Client: Which surface of the target, a bacterial DUF3088 domain-containing protein, does my nanobody cover?

The target sequence: MRDTLYVLRPGFSDKGAVWFCPYSAQVIGLLTYYPRLRETLDVVELDFMKPRYPVATLLGEDHQSLPVLVLGAGSPSSAKDVHVEEAGGVRYVSKTIEILRYLAATRGLPAPH

The starting nanobody: QVQLQESGGGLVQPGGSLRLSCAASGSTSGIYAMGWYRQAPGKQRELVAAIATNGRAVYADSVKGRFTISRDNAKNTVYLQMNSLKPEDTAVYYCTAYDLSTPRMYWGQGTQVTVSS

The two are predicted to dock like this:
């Protein structure tokens, strides 16, 4: 299993308006800067409304914020200035800046400033 | 590939109960979670309930306390017990299975649930 990046599908409705998630956009932006990054992970778009299945079933309802990077079995458990979390035997990174740091460090990309 | 076979839909009066079943077959070793979406005419589909292999279950707020999801891991089968049914529960109910390894969501053909006098 590869690393999986879960993001909010843009164009979601909330409070009578249509939005995109700026944090999901940041991690997608990294994939735009470095398109070969997509060859090393999977990207899954989820709907805005909770519960956010399958993330809610995978990590629990208290850990379903997006974006989230779920780590594959062979992926490093640490990187500089990254808090790798665990729920139900699944390792993941939930803070957007730390997702960027983790991907940069593990794929040999420039670090986020 | 994964195939999903749904059963148990039908017509029921308000306040009644139904039990949906869905069996997964094929390449099922990567299936981590199974669940149910529903879609009523003219509405967007919505998650009803989902359950992981470890028994962790999640429910839409609209069905909490009335619906119970369960699974039999040995049979790769998920069940949805629907109690205290309301006309608002009328929809086509779709079984899903999430394969964590691909990753891919698989969908059944749907089964109609109609709650009407």
């Amino acid at each position: 299993m590869r690393d999986t990046l879960y993001v909010l599908r843009p164009g979601f409705s909330d409070k009578g308006a249509v939005w995109f998630c700026p944090y999901s956009a940041q991690v997608i932006g990294l994939l735009t800067y470095y398109p070969r990054l997509r060859e090393t992970l999977d990207v899954v778009e989820l709907d805005f409304m909770k519960p956010r299945y399958p993330v809610a079933t995978l990590l629990g309802e208290d850990h379903q914020s997006l974006p989230v990077l779920v780590l594959g079995a062979g992926s490093p458990s640490s990187a500089k200035d990254v808090h790798v979390e665990e729920a139900g035997g699944v390792r993941y990174v939930s803070k957007t800046i730390e997702i960027l740091r983790y991907l940069a460090a593990t794929r040999g990309l420039p670090a986020p400033h | 590939q994964v195939q999903l076979q749904e059963s148990g839909g039908g017509l029921v009066q308000p306040g009644g109960s139904l039990r949906l079943s869905c069996a997964a077959s094929g390449s099922t070793s990567g299936i981590y979670a199974m669940g149910w979406y529903r879609q009523a005419p003219g509405k967007q589909r919505e998650l009803v309930a989902a359950i992981a292999t470890n028994g962790r279950a999640v429910y839409a707020d609209s069905v909490k306390g009335r619906f119970t999801i369960s699974r039999d891991n040995a049979k790769n089968t998920v069940y949805l017990q629907m109690n205290s049914l309301k006309p608002e529960d009328t929809a086509v109910y779709y079984c899903t299975a999430y394969d964590l390894s691909t990753p891919r969501m698989y969908w059944g053909q749907g089964t109609q649930v109609t709650v009407s006098s």

Consultant: It covers a helical stretch around the target's P54, T57 and L58, the adjoining loop residues P51 and Y53, and strand residues Y6, D42 and V44. Numbering is sequential along each chain, without an antibody scheme. All structures and binding changes here are computed predictions, not measurements.

Client: The first step is I51R in the binder's CDR2, where isoleucine only grazes the target's T57. If built, would it beat the starting design?

Consultant: Most likely, yes, so I51R is carried forward. The arginine makes no steady target contact, so the interface doesn't explain the predicted gain.

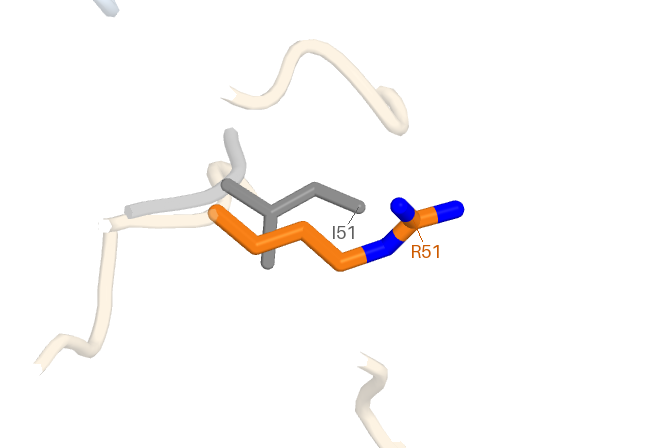
Close-up of I51R, with the old side chain gray and the new one orange; target residues, blue in these views, are too distant to appear. Each close-up shows one of several predicted models, with close polar atoms joined by dashes; a bond that most other predictions lack is treated as absent in the text.

Client: The binder's L100, in CDR3, rests against the target's M1 and L58. Would it bind better or worse after L100R?

Consultant: Better, by prediction, and L100R stays. Arginine keeps both contacts; its long stem can plausibly stand in for leucine while its charged tip reaches water.

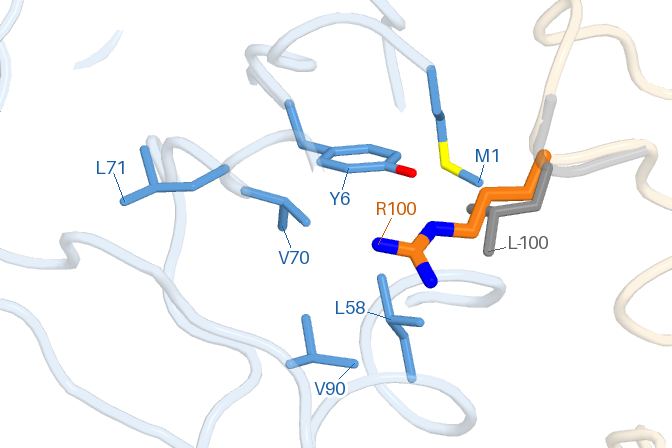
L100R with the target's M1, L58, V70, L71 and V90.

Client: In CDR3, Y98 hydrogen-bonds to the target's Y6 and leans on P54. Should Y98R bind worse than the best design so far?

Consultant: Yes, far worse is the prediction. No reliable bound arrangement emerges, perhaps because a flexible, charged chain cannot replace the flat ring.

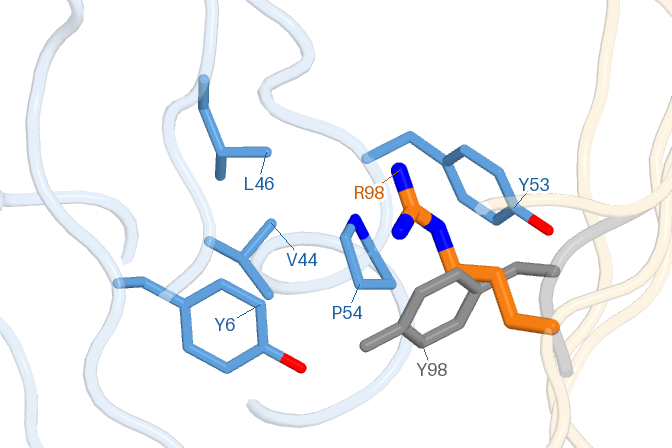
Y98R with the target's Y6, V44, Y53 and P54.

Client: The binder's R100 lies against the target's M1 and L58. Would an R100W variant beat the best design so far?

Consultant: Probably not; it should fall far short. The model cannot place it confidently. Since leucine and arginine both fit, tryptophan's rigid bulk may be the obstacle.

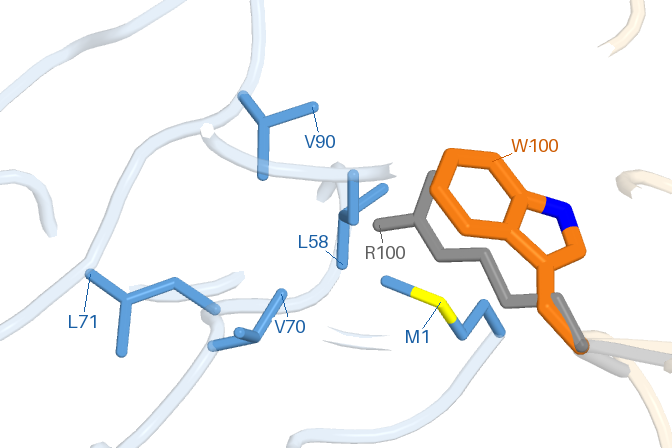
R100W with the target's M1, L58, V70, L71 and V90.

Client: Y32, in CDR1, contacts the target's T57 and L58 and hydrogen-bonds to the T57 backbone. Better or worse after Y32H?

Consultant: Predicted binding is better, so Y32H joins I51R and L100R. Histidine keeps both contacts and a hydrogen bond to T57, while the binder's Y98 gains contact with the target's Y53. The smaller polar ring may seat more closely against the helix.

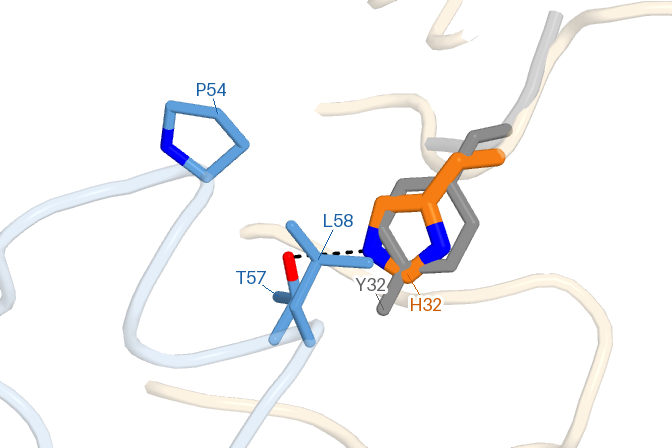
Y32H with the target's P54, T57 and L58.

Client: Y98 now touches the target's Y6, Y53 and P54, still hydrogen-bonding to Y6. Should I expect Y98T to bind worse?

Consultant: Yes, much worse, with no dependable complex predicted. Threonine has a hydroxyl, but is presumably too short to reach Y6 or fill the ring's space.

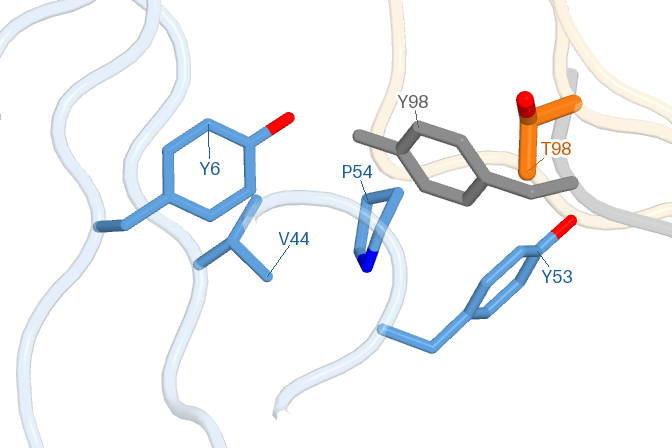
Y98T with the target's Y6, V44, Y53 and P54.

Client: R56, in CDR2, hydrogen-bonds to the backbone of the target's T57 and L58 and touches T57 and G60. Would R56K come out ahead?

Consultant: Probably not; they should be even, so arginine stays. Lysine only brushes the target's A56, T57 and G60, suggesting those hydrogen bonds are dispensable.

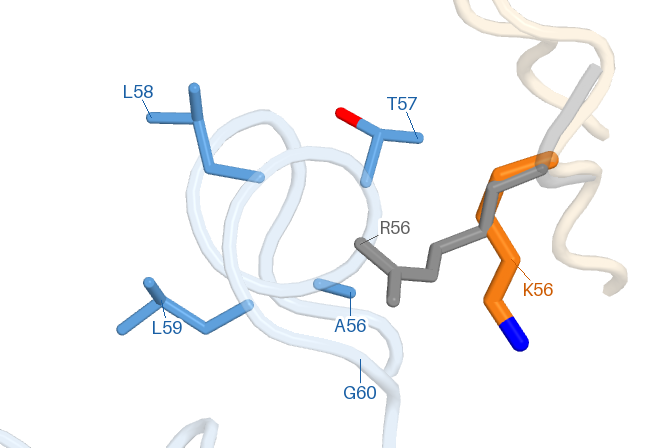
R56K with the target's A56, T57, L58, L59 and G60.

Client: A33, in CDR1, sits against the target's Y53 and hydrogen-bonds to it through its own backbone. Which way does A33V move binding?

Consultant: Sharply down, in the model. Valine touches the target's Y53, T57 and L58, but the backbone bond goes, and the binder's H32 loses its hold on T57 and L58. The branched side chain seems to crowd out its neighbor.

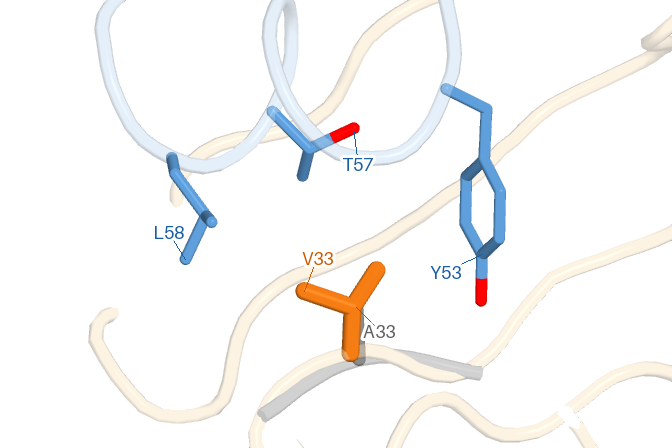
A33V with the target's Y53, T57 and L58.

Client: Should Y98G, at the tyrosine contacting the target's Y6, Y53 and P54, bind worse than the best design so far?

Consultant: Yes, far worse, as predicted. Its position on the target becomes uncertain; glycine likely leaves a hole and loosens the loop.

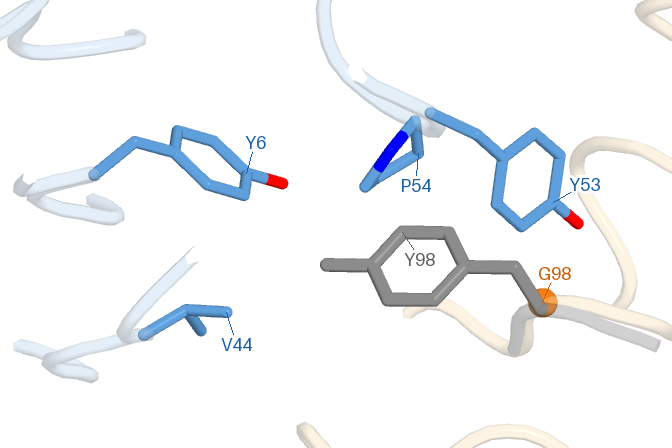
Y98G with the target's Y6, V44, Y53 and P54.

Client: The binder's H32 hydrogen-bonds to the target's T57 and touches T57 and L58. Would H32L be an improvement?

Consultant: Probably not; a large drop is expected. Leucine keeps only the L58 contact. The binder's R100 gains a hydrogen bond to the target's L71 backbone but leaves L58, and Y98 leaves the target's Y53. Tyrosine and histidine both bond to T57, so a polar ring seems to matter.

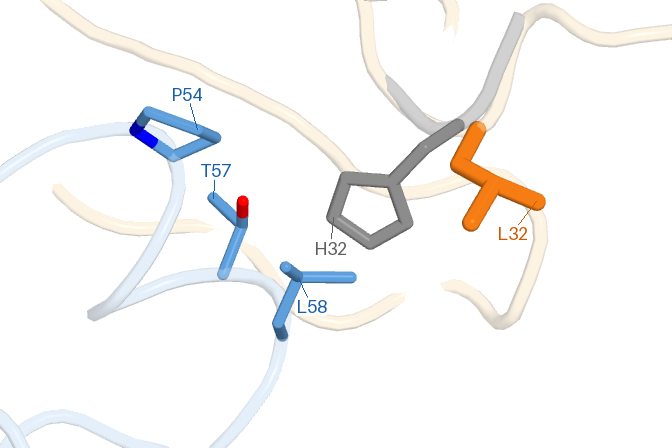
H32L with the target's P54, T57 and L58.

Client: A52, in CDR2, just skims the target's T57. Better or worse after A52P?

Consultant: Neither; predicted binding is similar, and alanine stays. Proline presses on T57 and the binder's R100 reaches the target's V90, but the binder's R56 loses its T57 contact and both hydrogen bonds. The changes may cancel.

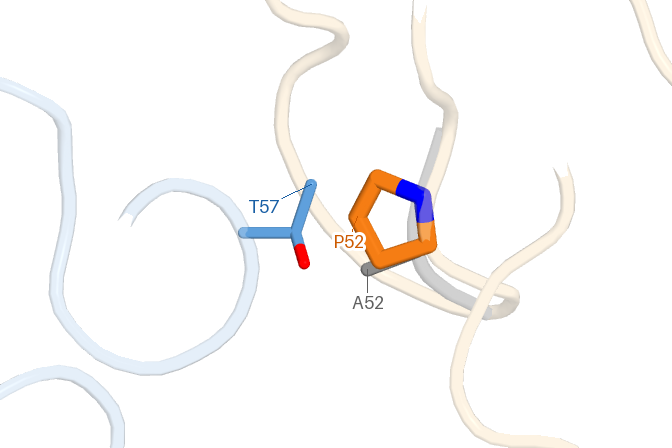
A52P with the target's T57.

Client: S101, in CDR3, scarcely meets the target's M1. Should S101F bind worse?

Consultant: No, about the same by prediction, so serine remains. Phenylalanine does lie against M1, but covering a probably mobile chain end may be worth little.

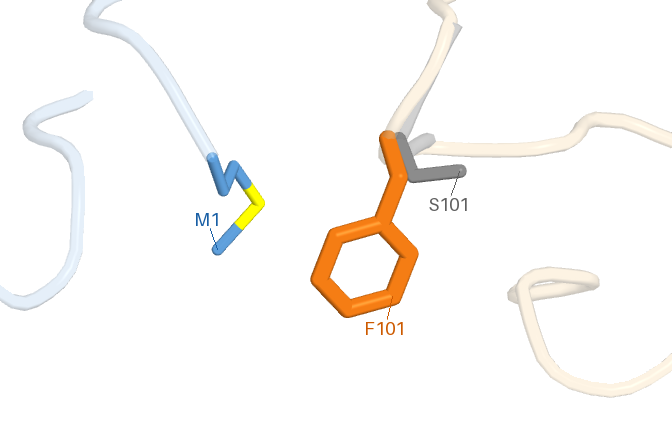
S101F with the target's M1.

Client: Would Y98N, replacing the tyrosine bonded to the target's Y6 and resting on Y53 and P54, beat the best design so far?

Consultant: Probably not; it should trail badly, with no trustworthy placement. An amide can hydrogen-bond, but apparently cannot match the ring's reach and surface.

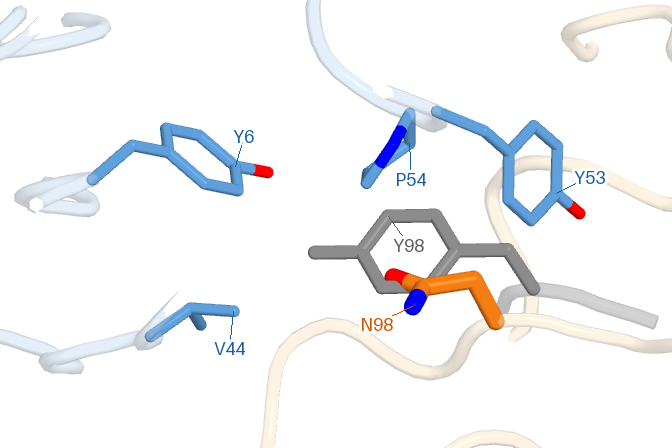
Y98N with the target's Y6, V44, Y53 and P54.

Client: G35, in CDR1, lightly touches the target's Y53. Does G35V help or hurt?

Consultant: It is predicted to hurt greatly. Valine contacts Y53 and the binder's Y98 gains a backbone hydrogen bond to it, but the binder's A33 and A50 lose it. The target's T57 also trades the binder's V58 for A33. Valine probably takes space that Y53 needs.

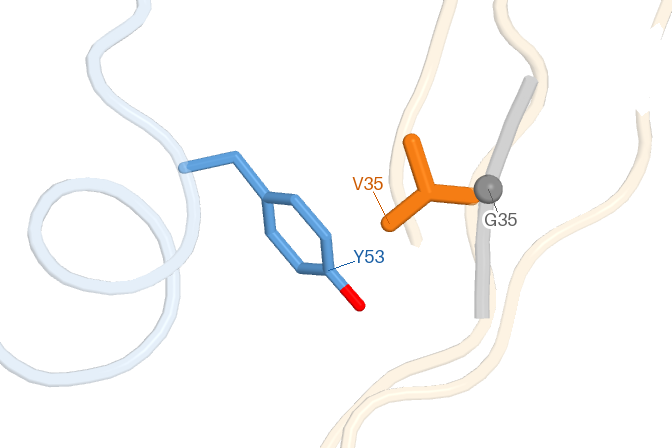
G35V with the target's Y53.

Client: A97, in CDR3, also has only slight contact with the target's Y53. Should A97I bind worse?

Consultant: Yes, worse is expected, though not drastically. Isoleucine still only grazes Y53, which swaps its hydrogen bond with the binder's T96 for one with the Y98 backbone. The added bulk may shift the loop.

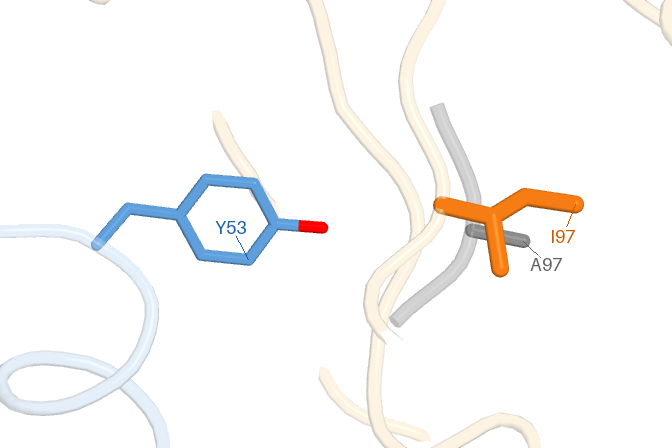
A97I with the target's Y53.

Client: Would G35Q, at the glycine skirting the target's Y53, come out ahead?

Consultant: Probably not; it should be far behind. The model finds no convincing complex. As with valine, there seems to be no room for the side chain.

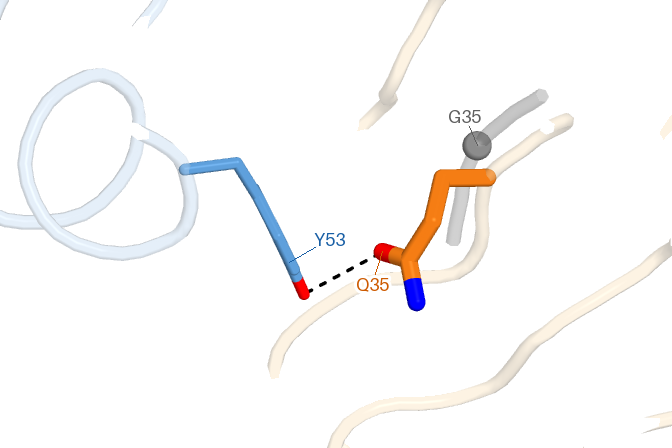
G35Q with the target's Y53.

Client: And Y98D, where tyrosine bonds to the target's Y6 and touches Y53 and P54: better or worse?

Consultant: Far worse, the predictions say, with no settled binding arrangement. Aspartate removes the ring and puts a charge among largely nonpolar neighbors, both likely costly.

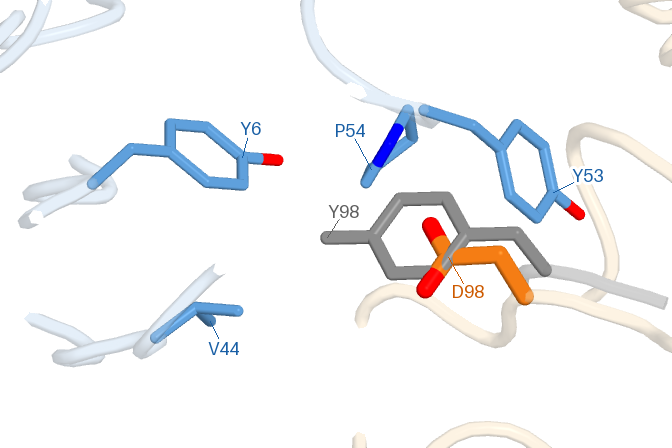
Y98D with the target's Y6, V44, Y53 and P54.

Client: Which design is best overall?

Consultant: I51R/L100R/Y32H, which has a confidently modelled interface and is predicted to bind far better than the start.

Its sequence: QVQLQESGGGLVQPGGSLRLSCAASGSTSGIHAMGWYRQAPGKQRELVAARATNGRAVYADSVKGRFTISRDNAKNTVYLQMNSLKPEDTAVYYCTAYDRSTPRMYWGQGTQVTVSS

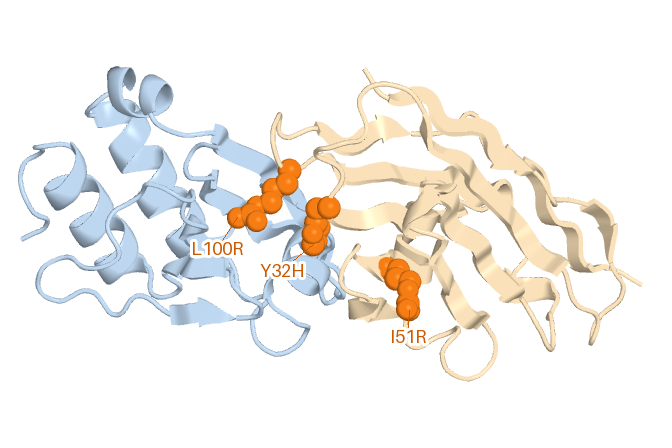
The final complex, with the target pale blue, the binder pale orange and the changed side chains as orange spheres.

Client: So what does this target want from a binder?

Consultant: The predictions favor a close-fitting pocket for the target's Y53, lined by the binder's A33, Y37, L47, A50, Y98 and M105, with a hydrogen bond from T96. Keep binder positions 33, 35 and 97 small, since each enlargement there lowers predicted binding.

They favor tyrosine at binder position 98, against the target's Y6, Y53 and P54. Every replacement tried does far worse, although none is aromatic. Position 32 suits a hydrogen-bonding ring beside the target's T57, with histidine ahead of tyrosine. Position 100 suits a flexible chain over the target's M1 and L58, with arginine ahead of leucine. Arginine at 51 is favored too, for no evident reason, while the changes at 52, 56 and 101 make little difference.

By these predictions, avoid crowding the target's Y53, removing the ring at binder position 98, or placing leucine at 32 or tryptophan at 100.